Researcher: The target is a WXG100-family protein from Lentzea. What is the site like?

Modeller: It is a long, mostly helical surface, with nonpolar side chains down the middle and polar or charged ones along the edges. Nothing described here has been made or assayed, so every structure and binding effect is a prediction.

Researcher: The target sequence is: MTSGGRTWMEAAGVRSAAAKMATTGADMATNAAALARGLDAEGHCWGGDEAGQKFGTDYVPASDAVRKVMAEVAKTLQDIGKNLEESANLMEQQDRFNARGISG

The starting design, a 91-residue minibinder, is: DKIEALRKSIEASPANSPPTRILKKFLLELLDKLEKLAEAIEELKKIYKKKKKGKKTDKRARRQIELQIEFAEFDAEQLFKKIKEAAKALQ

In silico complex, binder last:
């Protein structure tokens, strides 16, 4: 009769995954901000010579594209984490109802 | 797997200038985050497979978990593609 215990352990697993996704999203947002500041600082060091042209043509657009995807992913990972926590709550509520033999 | 192959390609890229060093370090750190995301997705998949036998009320929770797996997999694929494209700037 331990199905309630199994479901409770599965809810804990869902919460663990939710935390990992939310933390990953927050770390990505922090990393993106740090990169943006680093690029701004380095941008003052390159002039309009050939090296500065290549920096602005290749490197900055590539890093900007990744930063934009990171921002979108960071947001959705935090939303995913919240939704998974709600799913875990539902799993636990259903398990408690089943274990009590809910009469109505 | 494809994340490890991309990591080795980025690690092998020369970083002869400050901007390429910054990008290289950033992409490698981002691949670490992508691996952690992939691990979390696999944890959810194991849980999802166990819930296939659930009652009717468990189907709602199972459907939500399935949807979040799909969102997370899409995010992981988009992130991987962008890292791969950005790594071309190291070449």
């Amino acid at each position: 009769m331990t199905s309630g215990g199994r479901t409770w352990m599965e809810a804990a697993g869902v919460r663990s995954a939710a935390a990992k996704m939310a933390t990953t999203g927050a770390d990505m947002a922090t990393n993106a901000a740090a990169l943006a500041r680093g690029l701004d600082a380095e941008g003052h060091c390159w002039g309009g010579d050939e090296a500065g042209q290549k920096f602005g043509t290749d490197y900055v657009p590539a890093s900007d594209a990744v930063r934009k995807v990171m921002a979108e992913v960071a947001k959705t990972l935090q939303d995913i984490g919240k939704n998974l926590e709600e799913s875990a709550n539902l799993m636990e509520q259903q398990d408690r109802f089943n274990a009590r033999g809910i009469s109505g | 797997d494809k994340i490890e192959a991309l990591r080795k390609s980025i690690e092998a890229s020369p970083a002869n200038s400050p901007p390429t060093r910054i990008l290289k370090k950033f992409l490698l750190e981002l691949l670490d985050k992508l691996e952690k995301l992939a691990e979390a997705i696999e944890e959810l998949k194991k849980i999802y497979k166990k819930k296939k036998k659930g009652k009717k009320t468990d189907k709602r929770a199972r459907r939500q978990i399935e949807l979040q797996i799909e969102f997370a997999e899409f995010d992981a694929e988009q992130l991987f593609k962008k890292i791969k494209e950005a790594a071309k700037a190291l070449q």

Its second and third helices face the target. The first trial is E29Q/A40I/T57S/F74A. Binder A40 touches target M21, T57 meets target Q94 from a loop, and E29 and F74 have no lasting partners. What happens?

Modeller: This is a predicted gain, and it becomes the working design. I40 reaches target A17 and K20 as well as M21. Q29 only grazes target N31, S57 grazes Q94, and A74 stays clear. Isoleucine plausibly fills space that alanine leaves empty, though the four mutations share the credit.

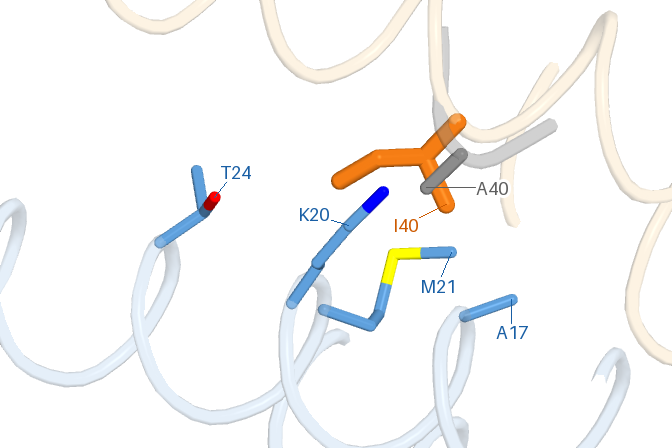
A40I beside target A17, K20, M21 and T24, with the old side chain gray, the new one orange and target residues blue. Dashes in these pictures mark polar contacts in a single prediction; the text goes by what most predictions agree on, which may be fewer bonds.

Researcher: Next is L37R/I65V/Q68M/F71V. Binder L37 sits against target M21 and L77, I65 brushes the area around V14 and M91, Q68 meets I80, N83 and L84, and F71 touches I80.

Modeller: The set is computed to be strongly unfavorable, with no reliable binding arrangement to read contacts from. My suspect is R37, which brings a charge to a nonpolar patch.

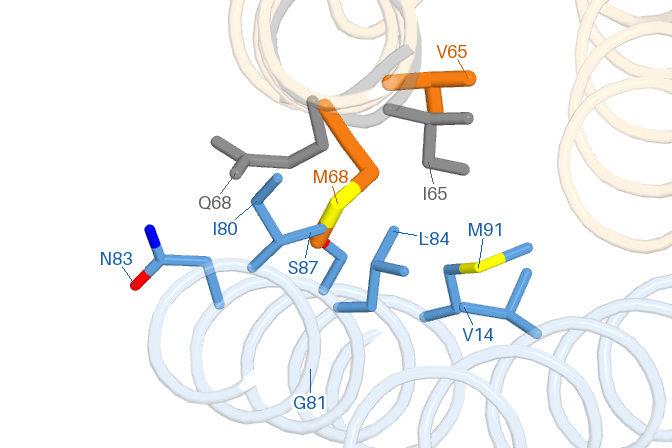
Q68M and I65V near target V14, I80, N83, L84 and M91, with the variant laid onto the earlier design's pose.

Researcher: What about F26H/K51H? Binder F26 touches target L35, while K51 lies against M91 and forms a salt bridge with E10.

Modeller: A large predicted loss follows, and the binder sits differently. H26 lands on target I80, and H51 meets F55 and hydrogen-bonds to D58. Those contacts describe another arrangement, so they don't reveal which histidine upsets the original.

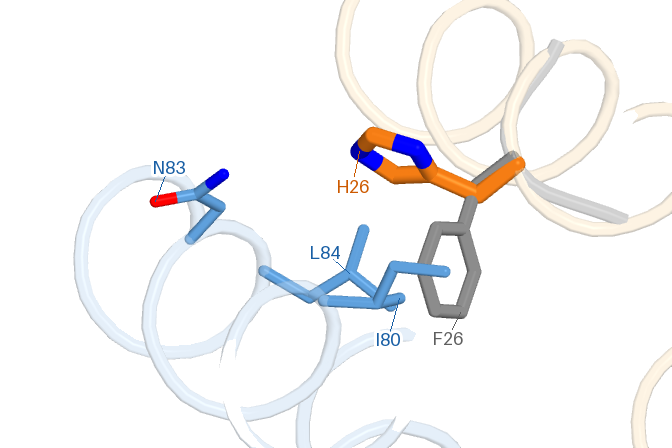
F26H near target I80, N83 and L84, with the old binder laid onto the new pose.

Researcher: Consider L27R/K33R/I40Y/D75V. Binder L27 touches target V66, and K33 meets M28 and pairs with D27. I40 covers target A17, K20 and M21, and D75 meets V73 and T76.

Modeller: Again the predicted loss is large and the pose changes. R27 has no stable partner, R33 moves to target V73, Y40 to A65, V66 and V69, and V75 to M28. Charge at 27 or bulk at 40 could spoil the fit, but neither is isolated.

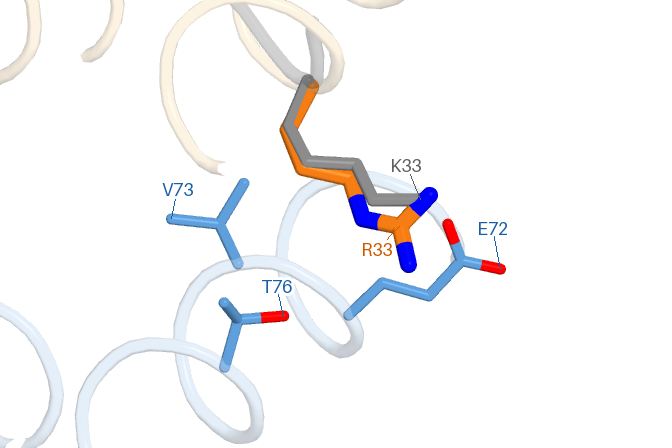
K33R near target E72, V73 and T76, with the old binder laid onto the new pose.

Researcher: Then T20F/K51M. Binder T20 touches target F55, and K51 still has M91 and its salt bridge to E10.

Modeller: The pair is computed to be favorable and joins the working design. The pose shifts, and F20 spreads over target F55, D58 and Y59, while M51 keeps touching E10 and M91 without the salt bridge. Binder L23 also picks up target A62 and V66. An aromatic ring probably suits the aromatic patch, and methionine may suit its neighbor M91.

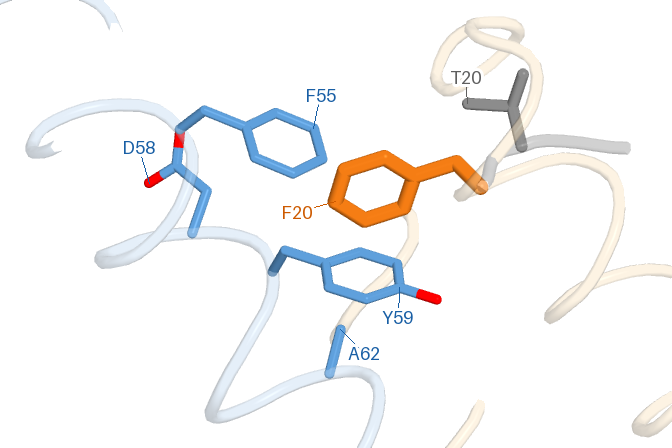
T20F beside target F55, D58, Y59 and A62.

Researcher: How does K33Y/E43R/I65K/K82P fare? Binder K33, E43 and K82 form salt bridges with target D27, K20 and E72, respectively, and I65 rests on target V14 and M91.

Modeller: It brings a large predicted loss, and all those bridges go. Y33 hydrogen-bonds to target N31, R43 faces the like charge of K20, K65 only skims S87 and M91, and P82 touches V69. Proline also tends to disrupt helices, so several causes are plausible.

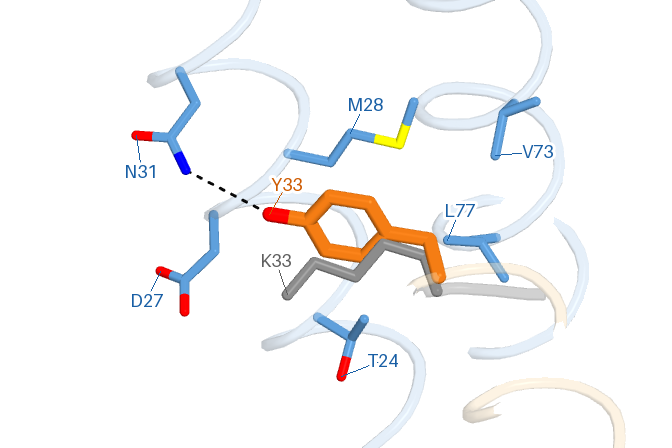
K33Y among target T24, D27, M28 and N31.

Researcher: Now L30V/L37F. Binder L30 contacts target M28, M70 and V73, and L37 contacts M21, L77 and I80.

Modeller: The prediction is essentially unchanged, so the working design stays. V30 keeps those partners and adds target V69, while F37 meets the same residues as leucine. These nonpolar patches seem to allow some variation in size.

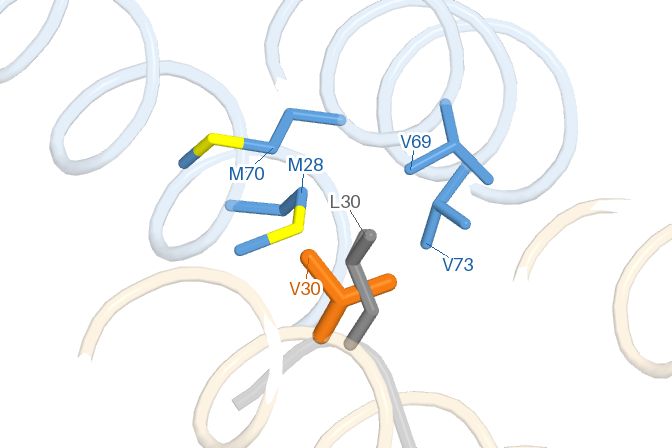
L30V beside target M28, V69, M70 and V73.

Researcher: And P19F/Q29N/L37R/Q68F? Binder P19 touches target F55 and Y59, Q29 hydrogen-bonds to N31, L37 occupies its patch at M21, and Q68 meets N83 and L84.

Modeller: That is computed to be strongly unfavorable, and no dependable pose emerges. Both variants with R37 end this way, which adds to the suspicion about charge there, though each carries other mutations.

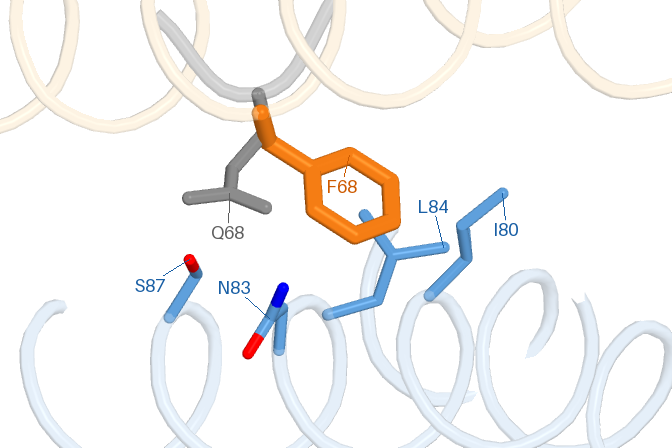
Q68F near target I80, N83, L84 and S87, with the variant laid onto the earlier design's pose.

Researcher: The next trial is F20M/L37K/L44Y/Q68R. Binder F20 covers target F55, D58 and Y59, L37 meets M21, L77 and I80, L44 touches L84, and Q68 touches N83 and L84.

Modeller: The result is a predicted loss. M20 makes only light contact, K37 sits among leucine's nonpolar partners, and R68 keeps just target N83. Y44 reaches target V14, A17 and M91 and hydrogen-bonds to the L84 backbone. Losing the ring at 20 and placing a charge at 37 may outweigh those additions.

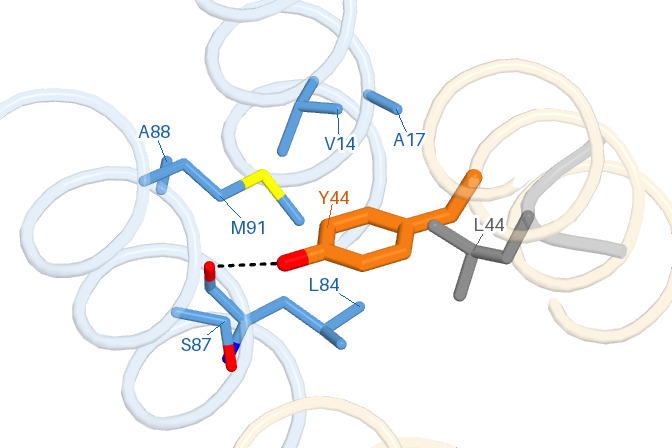
L44Y among target V14, A17, L84 and M91.

Researcher: What of F20Y/A89L? Binder F20 lies on the same aromatic patch, and A89 touches target A62.

Modeller: The pair comes out about level in the predictions and isn't kept. Y20 retains target F55 and Y59, and L89 still touches only A62. Tyrosine apparently serves as a ring here, while leucine finds no new partner.

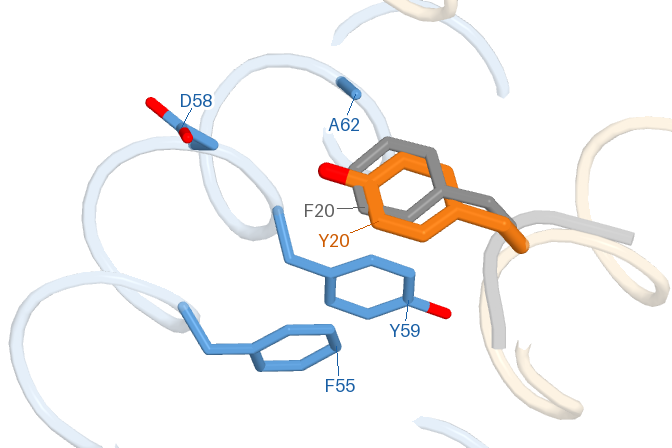
F20Y beside target F55, D58, Y59 and A62.

Researcher: Take F20V/F26L. Binder F20 has target F55, D58 and Y59, and F26 contacts N31, L35 and M70.

Modeller: Together they are computed to be unfavorable. V20 holds only target F55, while L26 meets L35, V66 and M70. Reduced coverage at 20 would fit the methionine variant too, although L26 may contribute.

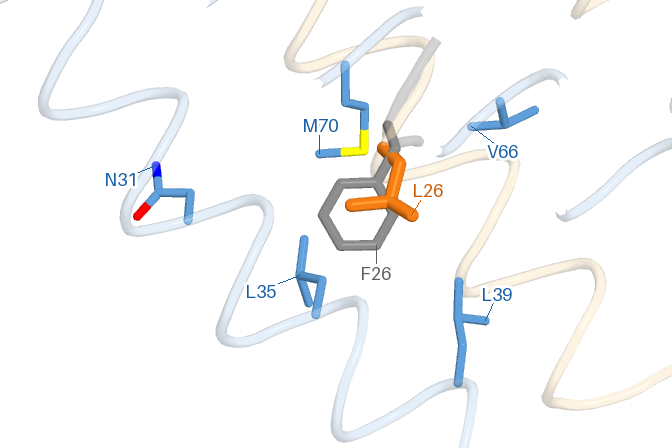
F26L near target N31, L35, V66 and M70.

Researcher: Then comes F26G/A89F, with binder F26 again on target N31, L35 and M70, and A89 on A62.

Modeller: Here there is a predicted gain, and both mutations enter the working design. G26 hardly reaches target L35 and M70, but binder I22 now settles against L35, G38 and L39. F89 spans target P61, A62 and A65. Removing the ring at 26 may let neighbors fit closer, or the ring at 89 may pay for its removal. The pair doesn't separate these explanations.

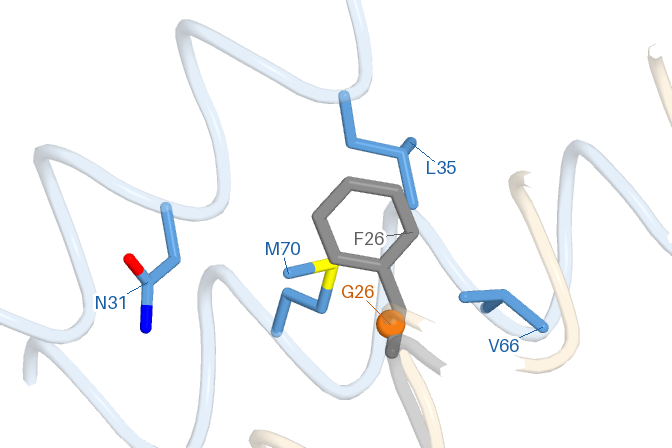
F26G near target N31, L35, V66 and M70.

Researcher: What about P19H/Q29H/Q64M/A72Y? Binder P19 touches target E42, F55 and Y59, Q29 meets N31, Q64 hydrogen-bonds to S87, and A72 touches I80.

Modeller: There is no appreciable predicted change, and the working design stands. H19 adds a hydrogen bond to the backbone of target G43, and H29 stays on N31. M64 trades its hydrogen bond for contact with target M91, and Y72 adds L84. Binder Q68 loses target N83 and L84, so the changes may cancel.

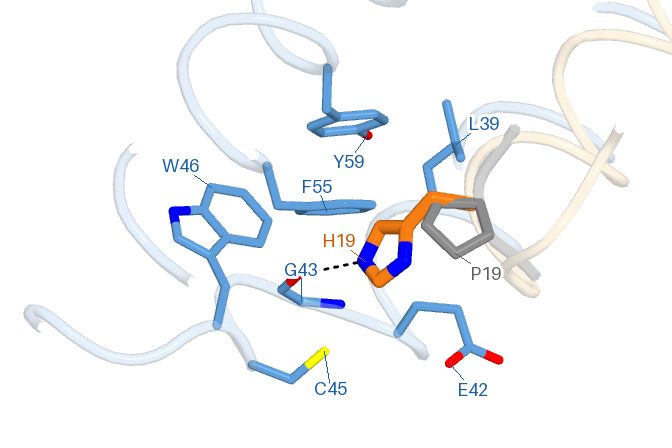
P19H near target E42, G43, F55 and Y59.

Researcher: Next, L23M/G54A/A61V/A72M. Binder L23 nestles among target L39, Y59, A62, S63 and V66. G54 has no regular partner, A61 touches target M91, and A72 touches I80.

Modeller: The computed effect is neutral, so these are left behind. M23 and V61 keep the same partners, A54 finds none, and M72 adds target L84. Methionine seems an adequate nonpolar substitute at 23.

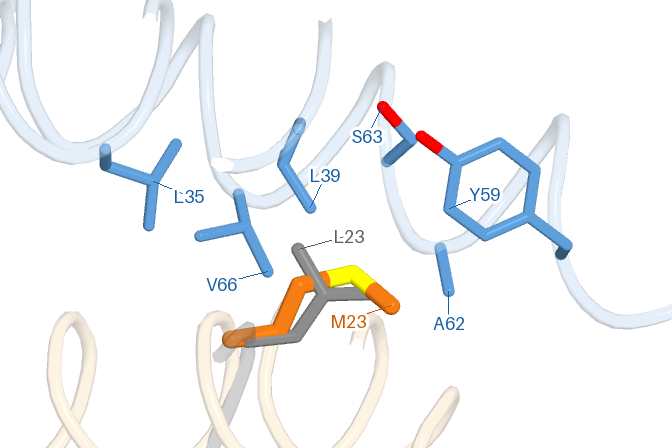
L23M among target L39, Y59, A62, S63 and V66.

Researcher: And L27F/Q68M? Binder L27 meets target V66, and Q68 meets N83 and L84.

Modeller: Predicted binding stays about the same, and neither is adopted. F27 just brushes target V66, while M68 keeps glutamine's partners. That makes Q68M a less likely cause of the large predicted loss in the second trial.

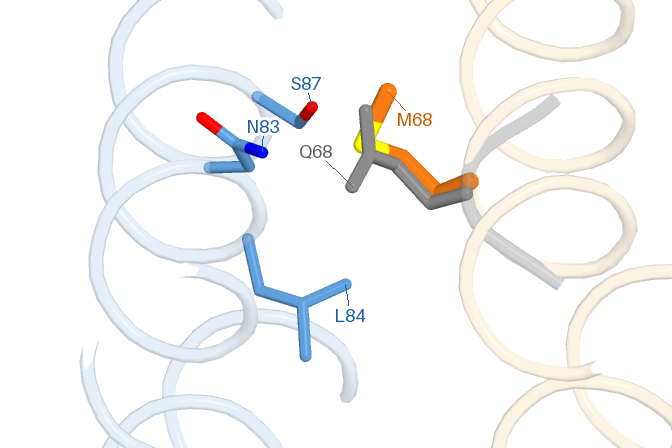
Q68M beside target N83, L84 and S87.

Researcher: How about I22L/I47V? Binder I22 contacts target L35, G38 and L39, and I47 contacts E10, G13 and V14.

Modeller: The predictions show little difference, leaving the working design as it is. L22 gives up target L35 and V47 gives up V14. Both remain nonpolar and keep their other partners, which may be enough.

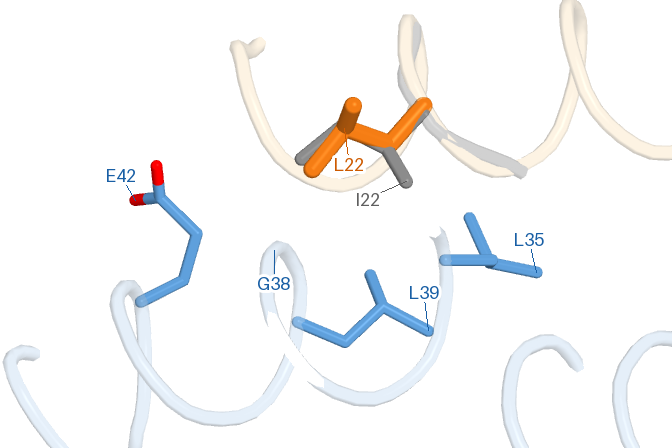
I22L near target L35, G38, L39 and E42.

Researcher: Now L23K/E43R. Binder L23 fills the spot around target L39, Y59 and V66, and E43 forms its salt bridge with target K20.

Modeller: A predicted loss results, with a different pose. K23 ends up at target M21, and R43 has no consistent contact. Lysine probably suits leucine's largely nonpolar spot poorly, and arginine would repel target K20. Either could displace the binder.

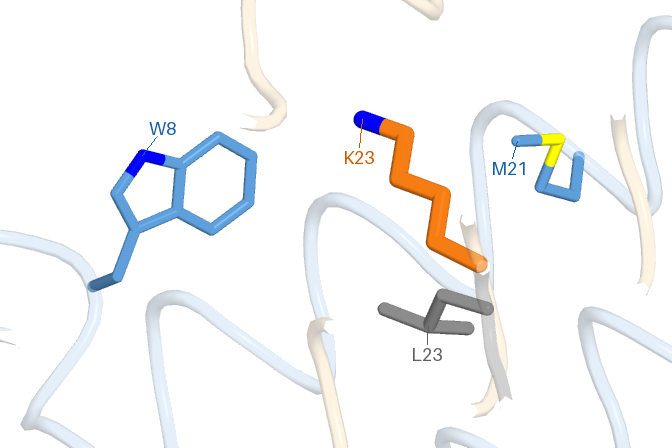
L23K near target W8 and M21, with the old binder laid onto the new pose.

Researcher: Consider P19V/K82D. Binder P19 sits against target E42, F55 and Y59, and K82 pairs with target E72.

Modeller: This is computed to be strongly unfavorable, and the pose shifts. V19 moves to target V14, S87 and M91, D82 hydrogen-bonds to T24, and binder F20 leaves target F55. Since histidine is tolerated at 19, I lean toward repulsion between D82 and target E72, without excluding valine.

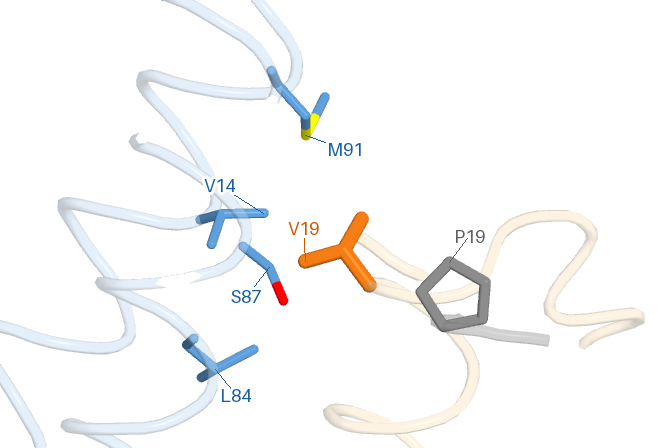
P19V near target V14, L84, S87 and M91, with the old binder laid onto the new pose.

Researcher: What does L30A/K82R do? Binder L30 touches target M28, V69, M70 and V73, and K82 again pairs with E72.

Modeller: It is neutral in the predictions and isn't retained. R82 preserves the salt bridge, suggesting that either positive residue serves. A30 only skims target M28 and V73, and the contacts don't explain why that appears to cost so little.

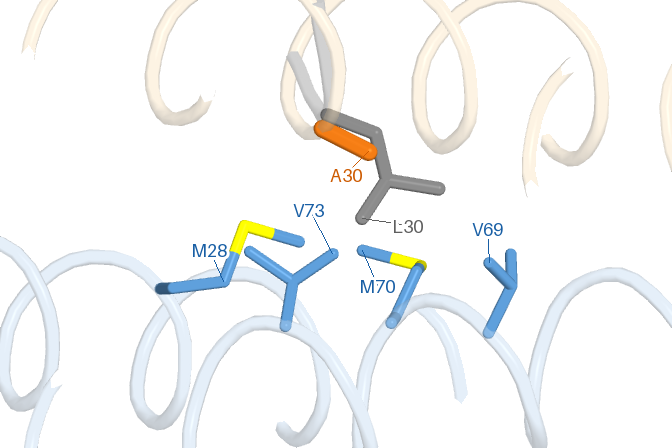
L30A beside target M28, V69, M70 and V73.

Researcher: Which design is best overall?

Modeller: The one carrying T20F/F26G/E29Q/A40I/K51M/T57S/F74A/A89F. It shows a large predicted gain over the start, and its interface is modelled with confidence. Its sequence is: DKIEALRKSIEASPANSPPFRILKKGLLQLLDKLEKLAEIIEELKKIYKKMKKGKKSDKRARRQIELQIEFAEADAEQLFKKIKEAAKFLQ

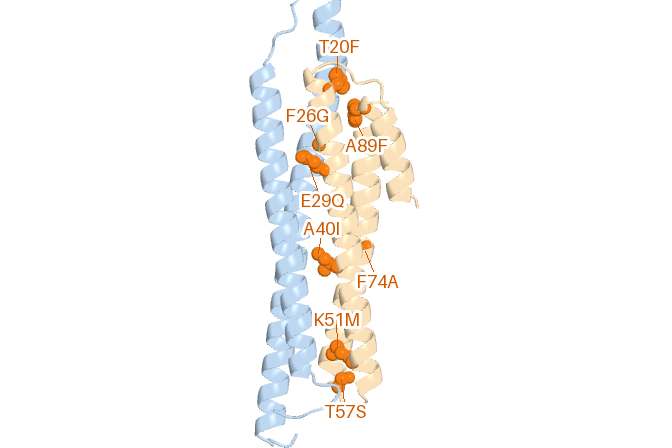
The whole final complex, with the target pale blue, the binder pale orange and side chains that differ from the start as orange spheres.

Researcher: So what does this target want from a binder?

Modeller: The predictions favor nonpolar coverage along the site, though mutations always come in groups, so single-position preferences are inferences. At one end, they favor an aromatic ring at binder 20 against target F55 and Y59, leucine or methionine at 23, and glycine at 26 together with phenylalanine at 89. Further along, they favor leucine or phenylalanine at binder 37 against target M21 and L77, isoleucine at 40 by A17 and M21, and methionine at 51 by M91.

At the edges, they favor complementary charges: glutamate at binder 43 for target K20, and lysine or arginine at 82 for target E72. Binder 22, 30 and 47 tolerate the nonpolar swaps tried. The changes to avoid, going by these predictions, are charges at binder 23 or 37, nonaromatic replacements at 20, charge reversals at 43 or 82, and proline within the third helix.